Q: The target is a DUF982 domain-containing protein from Mesorhizobium: MNDVWFSEPVVIDFEPSGHRKVSSCFEAVECLDLRWPRRARDRAWRSASRVCRDALDGLRSPTEARKTLRKAAKAAGLLA

The starting antibody Fv, numbered sequentially along each chain, is: VH: QVHLQQSGAELMKPGASVKISCKATGYDVDKHGTEWVKQRPGHGLEWLGEIDPWIDLLHYNEKFKGKATFTTDTSSNTAYMQLSSLTSEDSAVYYCSRFDKEELKYYWGQGTSVTVSS VL: DIVMTQATPSIPVTPGESVSISCRSNKSLLLNKDLNSLYWFLQRPGQSPRLLIFRASDRASGVPDRFSGSGSGTAFTLRISRVEAADVGIYFCLQKLDYPFTFGAGTKLELK

Modelled complex:
């Protein structure tokens, strides 16, 4: 599987495990699927999930994927 | 069967506005993205922007911001583009399109010709 | 904006020949070490564009294998082996790495 990297990471605070430096679309999808709180799985989470998966497939810009992840993290109160 | 059917040709006066429709069959416009593209005779293709209501995406090419406005209507399953304050530079064929990553196909409408008279 | 350059505006061909069409960008289109955000389209006379190649080298559904894409970074090539009359039209490259997405000016493939 080919990963797709962000130009800059998104640092996300998944209490209590501390900050996670998310540097790629694969890591983003992993966090969105496995670590994201159920209470925060809103429209911004849905957008990040779709855009990061599309970028991982090489069918959308990683720049846009990073923006959607950051927006979802901010909306969830997880942005460090 | 996916299909994009655009509205017919428009002959417009300078300063007017026009609204081009792009009716989708085979998928929901409010769950997938729609792109808009301009093609002038003897010029290349210019990407105008995209809208995807499912993910709250609305992005305009800065060159066309204020000129083009994208909307969707769920009840008619139609995407729209409005062009305002028309000038002769807006005379072109306009396409709606969508890339389907599951089918690995790009769907395009048939194009809508807009002619702005002087 | 990323500038896409197709330096050759027209290429005359005889059916059965092979032809290559070039596209260059002023910025790397790499998404990672292997993937490039580069698309090739054919627009036949009087028709809407049709996708041939995405990710620089992947054929779209229903596209015959005589169409192939290659290249990486800033330089890309579409190769058409055994050109047919139906291949006549204008070939465009498109980048979808950064907004605004931008097309090359096109390369017209014409008989003779």
């Amino acid at each position: 599987m080919n990963d797709v990297w962000f130009s800059e990471p998104v640092v996300i605070d998944f209490e209590p495990s501390g900050h996670r430096k998310v540097s790629s679309c694969f890591e983003a999808v992993e966090c969105l699927d496995l670590r994201w709180p159920r209470r925060a799985r809103d429209r911004a989470w849905r957008s990040a999930s779709r855009v990061c998966r599309d970028a991982l497939d090489g069918l959308r810009s990683p720049t846009e994927a990073r923006k959607t992840l950051r927006k979802a993290a901010k909306a969830a109160g997880l942005l460090a | 069967q996916v299909h994009l059917q655009q509205s017919g040709a428009e002959l417009m006066k300078p300063g007017a506005s026009v609204k081009i429709s792009c009716k989708a069959t085979g998928y929901d416009v409010d769950k997938h993205g729609t792109e808009w593209v301009k093609q002038r005779p003897g010029h290349g293709l210019e990407w105008l922007g995209e809208i995807d209501p499912w993910i709250d995406l609305l992005h305009y090419n800065e060159k066309f911001k204020g000129k083009a406005t994208f909307t969707t209507d769920t009840s008619s399953n139609t995407a729209y583009m409005q062009l305002s304050s028309l000038t002769s530079e807006d005379s072109a064929v306009y396409y709606c399109s969508r890339f389907d990553k599951e089918e690995l196909k790009y769907y395009w409408g048939q194009g809508t010709s807009v002619t702005v008279s002087s | 904006d990323i500038v896409m350059t197709q330096a050759t505006p027209s290429i005359p061909v005889t059916p059965g020949e092979s032809v290559s069409i070039s596209c260059r960008s002023n910025k790397s289109l790499l998404l990672n070490k292997d993937l490039n955000s580069l698309y090739w389209f054919l627009q036949r006379p009087g028709q809407s564009p049709r996708l041939l190649i995405f990710r620089a080298s992947d054929r779209a559904s229903g596209v015959p294998d005589r169409f192939s894409g290659s290249g990486s970074g800033t330089a890309f090539t579409l190769r058409i082996s055994r050109v047919e009359a139906a291949d006549v039209g204008i070939y465009f490259c498109l980048q979808k790495l950064d907004y605004p997405f931008t097309f090359g000016a096109g390369t017209k493939l014409e008989l003779k």

A: All structures and binding outcomes here are computational predictions, not measurements.

Q: The first trial is VH I55T, in CDR-H2. What happens?

A: The isoleucine rests on target S47 and R50, with a backbone hydrogen bond to S47. Predicted binding is about unchanged, so the starting design remains the template, the best so far. Threonine touches target S47 and V51 without that bond, while VH D52 trades its salt bridge with target R50 for one with R60. These shifts may cancel.

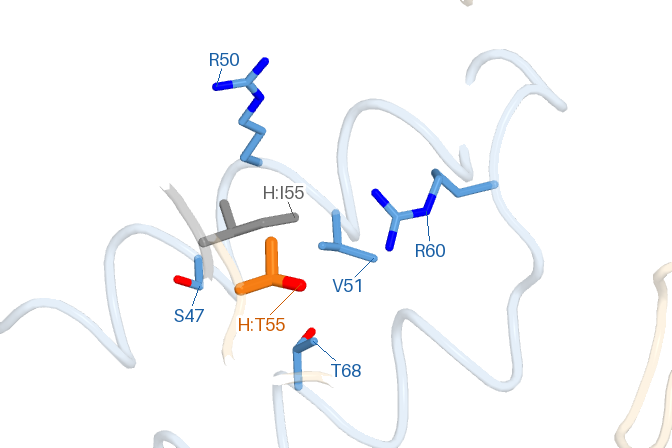
VH I55T, with the old side chain gray, the new one orange and target S47, R50, V51, R60 and T68 blue. Throughout, dashed lines are the polar contacts of just the one model drawn; the text goes by what most predictions agree on, which may be fewer bonds.

Q: What about VH D52E, in the same loop?

A: The aspartate pairs with target R50. Glutamate brings a predicted gain and enters the template. It forms a salt bridge with target R60, and its extra reach may suit this basic patch.

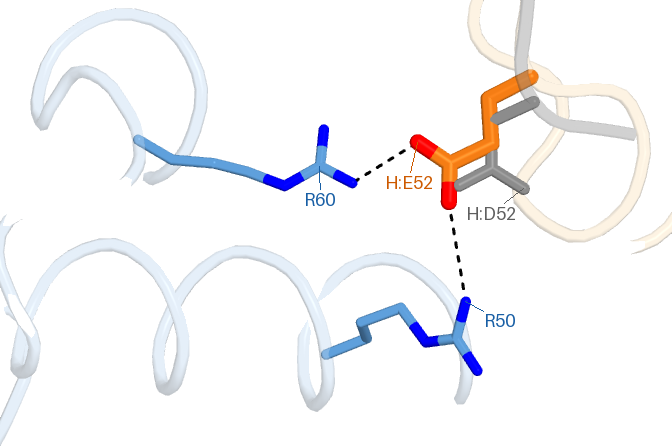
VH D52E beside target R50 and R60.

Q: And VL L30R, in CDR-L1?

A: The leucine has no steady contact with the target. The substitution scores above the template and is kept. Arginine has no steady contact either, so direct interactions don't explain the gain.

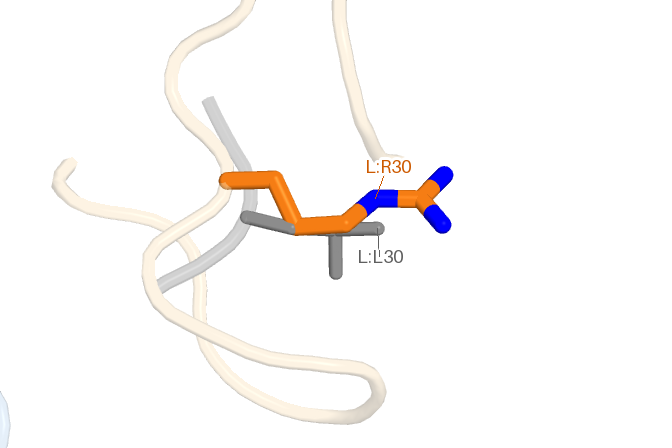
VL L30R, with no target residue near enough to draw.

Q: How does VH L57F fare?

A: This CDR-H2 leucine only grazes target R60 and E64. Phenylalanine is expected to hurt and is dropped. The ring lies against target E64 and T68, but VH I55 loses its bond to target S47, suggesting that the bulk displaces the loop.

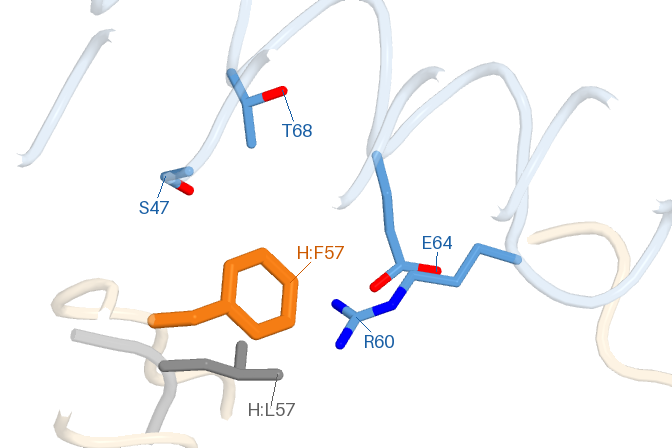
VH L57F with target S47, R60, E64 and T68.

Q: What of VH P53I + VH L57G + VL F54W?

A: In CDR-H2, VH P53 makes a backbone hydrogen bond to target R43, and VH L57 brushes R60 and E64. Framework residue VL F54 sits on target L59. The combination comes out far behind in the prediction. Isoleucine and tryptophan preserve the old contacts, glycine has no steady ones, and VL R55 slips off target L59. No single substitution can be blamed.

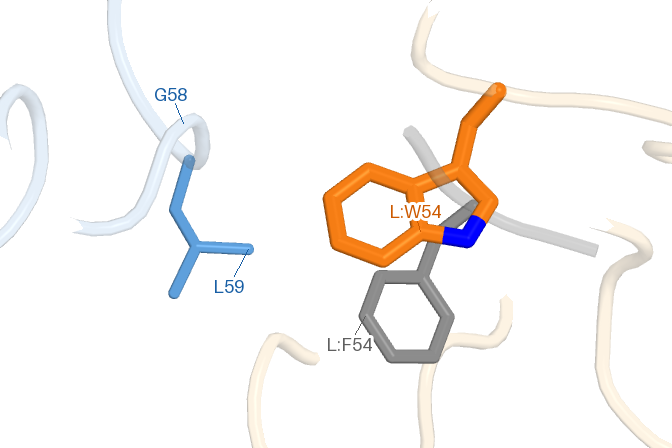
VL F54W beside target G58 and L59.

Q: What does VL R55M do?

A: This CDR-L2 arginine hydrogen-bonds to the backbone of target D57 and lies along G58 and L59. Replacing it causes a large predicted loss. Methionine retains only the G58 contact, and its side chain cannot donate that hydrogen bond, which probably matters.

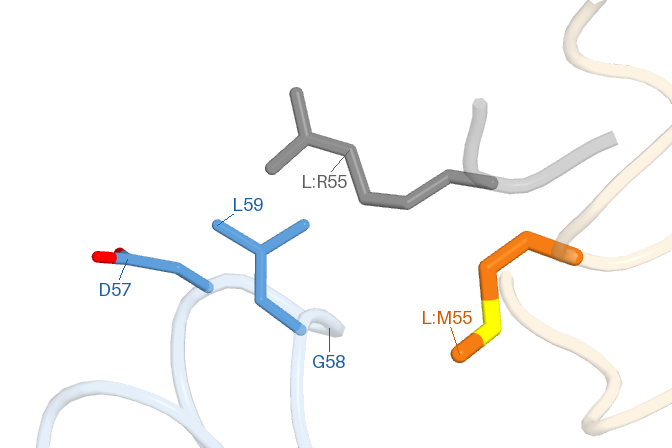
VL R55M with target D57, G58 and L59.

Q: And VL L97N, in CDR-L3?

A: The leucine's backbone hydrogen-bonds to target S61. Asparagine scores below the template. It barely reaches S61, so the leucine side chain may help position the backbone.

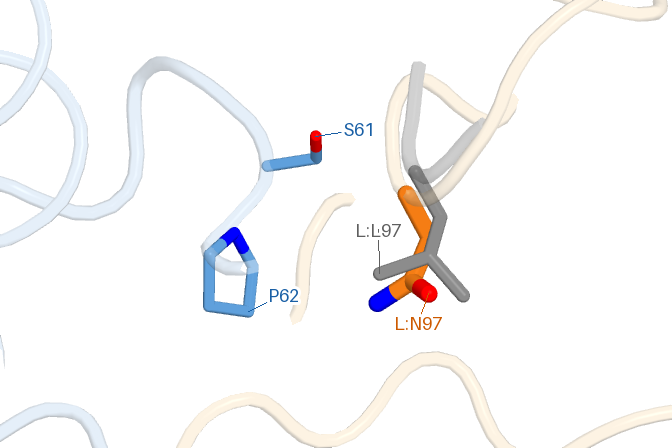
VL L97N near target S61 and P62.

Q: How about VH F99L, in CDR-H3?

A: The ring presses on target L59. The prediction is about level, and phenylalanine stays. Leucine hardly meets L59, but new contacts may compensate: VL L31 touches target V4, and VL D98 hydrogen-bonds to target T63.

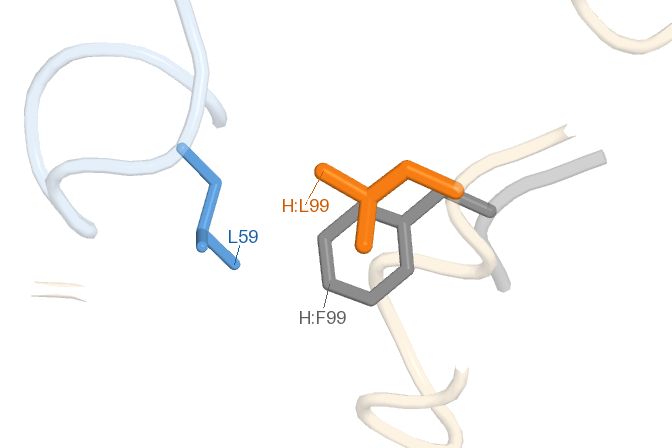
VH F99L beside target L59.

Q: What happens with VL R55N?

A: It replaces the arginine that holds target D57, G58 and L59. Predicted binding is reduced. Asparagine bonds to the G58 backbone instead, and seems too short to reproduce the D57 bond and L59 packing.

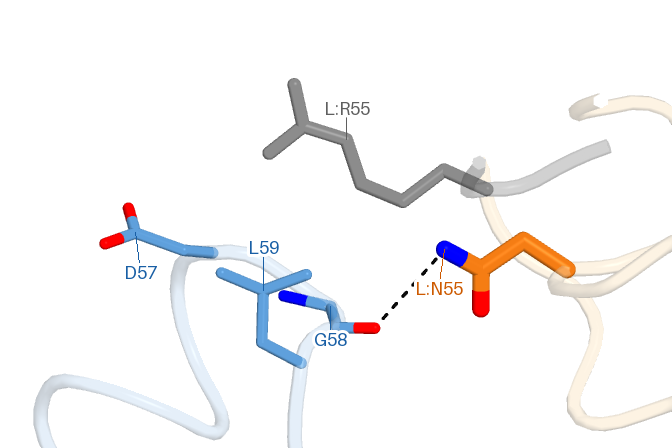
VL R55N with target D57, G58 and L59.

Q: And the charge reversal VH K31D, in CDR-H1?

A: The lysine's backbone hydrogen-bonds to target R50. Aspartate scores about the same and is not adopted. The bond survives, plausibly because it doesn't depend on the side chain.

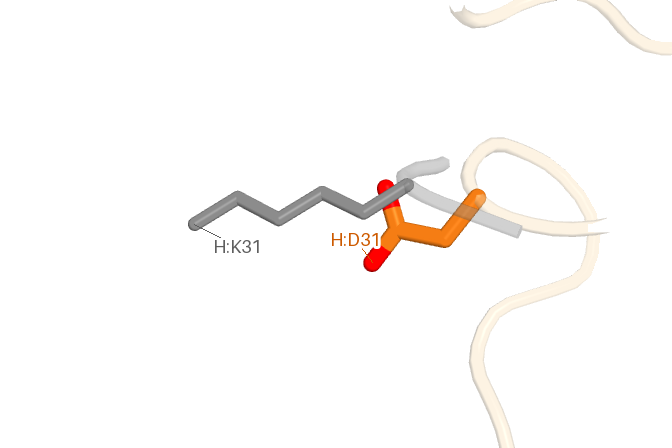
VH K31D, with no target residue close enough to show.

Q: What does VH I55S give?

A: The isoleucine still leans on target S47 and R50, bonding to S47 through its backbone. Serine comes out ahead in the prediction and joins the template. It only skims target S47, R50, V51 and T68, while VH W54 shifts from target R46 to R43. A small side chain may let the loop settle in a way that branched isoleucine and threonine do not.

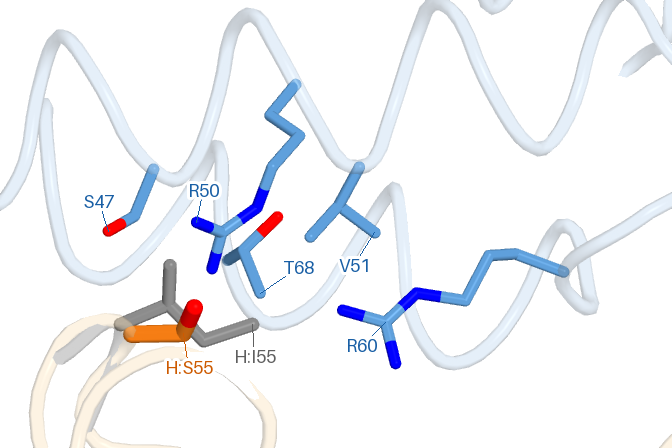
VH I55S, with the old binder laid onto the new pose, near target S47, R50, V51, R60 and T68.

Q: How does VL R55H compare?

A: Here too, the arginine bonds to the target's D57 backbone and covers G58 and L59. Histidine scores far below the template. It touches G58 and bonds to its backbone but, like methionine and asparagine, gives up D57 and L59. The site appears to need both arginine's length and its hydrogen-bond donors.

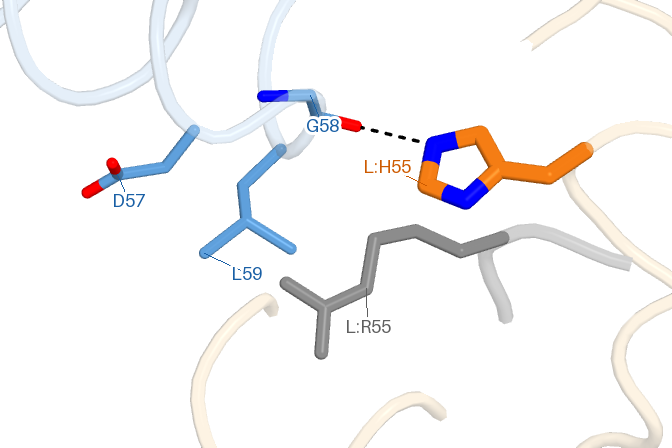
VL R55H with target D57, G58 and L59.

Q: What about VH D56N + VL L31V + VL D34H?

A: VH D56, in CDR-H2, forms a salt bridge with target K71. In CDR-L1, VL L31 contacts target V4, G58 and P62, and VL D34 hydrogen-bonds to target N2. Together they give a predicted loss. Asparagine stays on K71 without the charge pairing, valine misses G58, and histidine only brushes N2. Any of these could contribute.

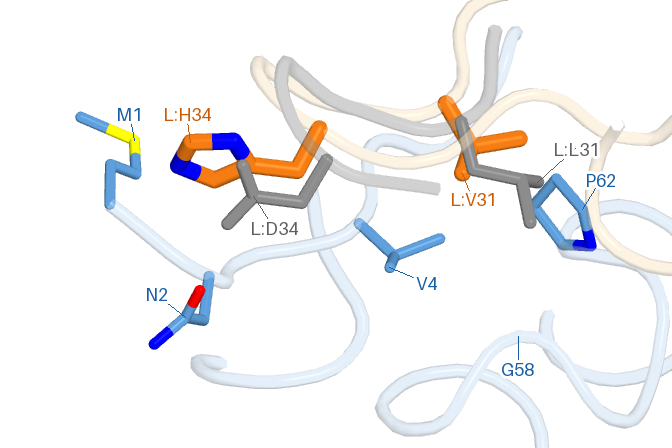
VL L31V + VL D34H among target M1, N2, V4, G58 and P62.

Q: And VH L58K + VH K101R + VL L35Y?

A: VH L58, in CDR-H2, makes a backbone hydrogen bond to target K67. VH K101, in CDR-H3, lies against target D54, L59 and R60, and VL L35, in CDR-L1, meets target D57. Predicted binding is improved, and all three carry forward. The new lysine barely meets K67, but arginine adds a hydrogen bond to the L59 backbone and tyrosine spans D57 and G58. A fuller grip on that stretch may be the reason, though no substitution is tested alone.

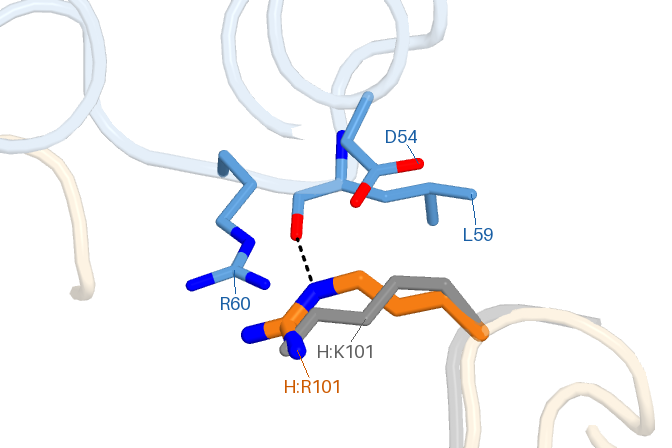
VH K101R against target D54, L59 and R60.

Q: What follows from VH D30G, in CDR-H1?

A: The aspartate just grazes target R43. The prediction hardly moves, so the template stands. Glycine makes no steady contact, and although VH W54 loses some contacts, the aspartate appears to contribute little.

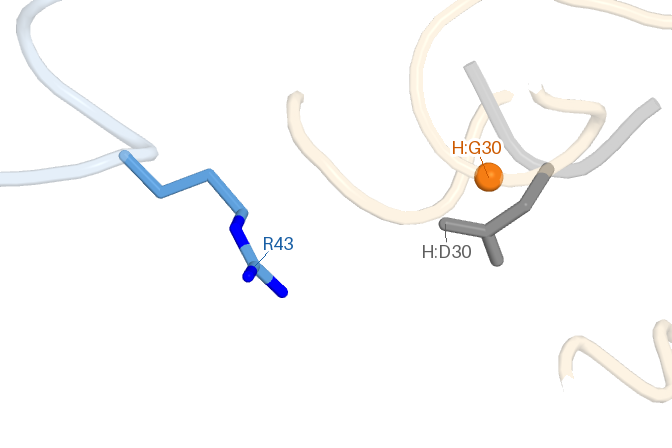
VH D30G near target R43.

Q: How does VH S55G + VH R101Y + VL L31Y do?

A: VH S55 now hydrogen-bonds to target R50, VH R101 bonds to the target's L59 backbone, and VL L31 touches target V4, G58 and P62. The predicted loss is large. Glycine's backbone bonds to target K71 instead, VH Y101 swaps the L59 bond for one to R60, and VL Y31 bonds to the target's G58 and R60 backbones. VH E52 also loses a salt bridge it has with target R50 in the template. The new bonds apparently fail to replace the old, but the three effects can't be separated.

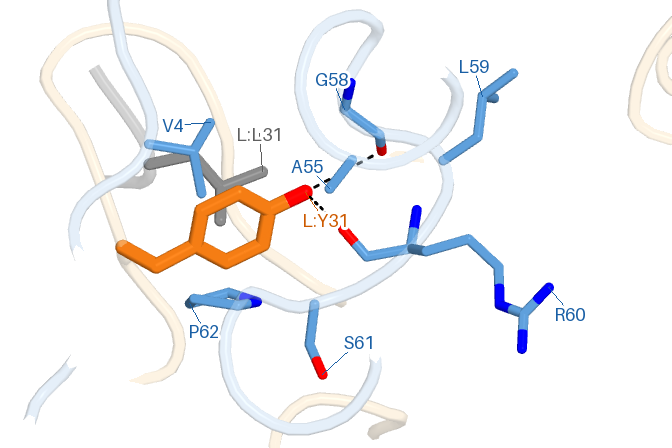
VL L31Y with target V4, A55, G58, L59, R60, S61 and P62.

Q: Which design is best overall?

A: It carries VH D52E + VH I55S + VH L58K + VH K101R + VL L30R + VL L35Y, and scores far above the start, with a confidently predicted interface: VH: QVHLQQSGAELMKPGASVKISCKATGYDVDKHGTEWVKQRPGHGLEWLGEIEPWSDLKHYNEKFKGKATFTTDTSSNTAYMQLSSLTSEDSAVYYCSRFDREELKYYWGQGTSVTVSS VL: DIVMTQATPSIPVTPGESVSISCRSNKSLRLNKDYNSLYWFLQRPGQSPRLLIFRASDRASGVPDRFSGSGSGTAFTLRISRVEAADVGIYFCLQKLDYPFTFGAGTKLELK

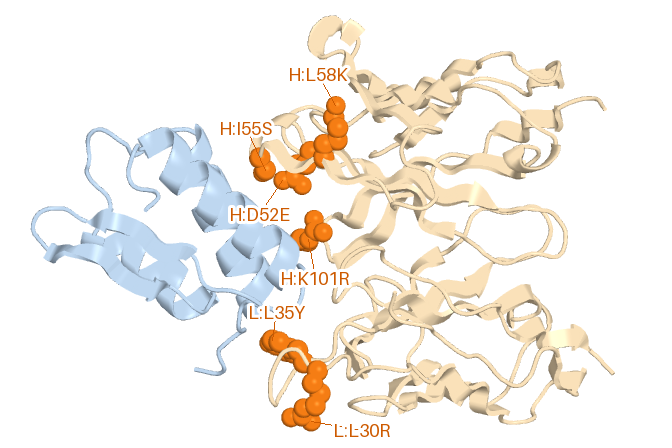
The final complex, with the target pale blue, the binder pale orange and side chains that differ from the start as orange spheres.

Q: What does this target want from a binder?

A: The predictions favor a close grip on target D57 through R60. The clearest requirement is arginine at VL 55, reaching the D57 backbone. In the best model, VH F99, VH L104 and VL F54 surround target L59 with hydrophobic side chains, though leucine is tolerated at VH 99. VH R101 and VL Y35 add to that grip, but are supported only as a set with VH K58.

In CDR-H2, the predictions favor glutamate at VH 52, pairing with target R50 and R60, and a small serine at VH 55. Alongside them, VH W54 lies on the target helix from R43 to R50, and acidic VH D56 meets target K71. Arginine is also favored at VL 30, for no evident contact reason.

They disfavor methionine, asparagine or histidine at VL 55, phenylalanine at VH 57 and asparagine at VL 97. New contacts alone are not expected to help when they cost established ones.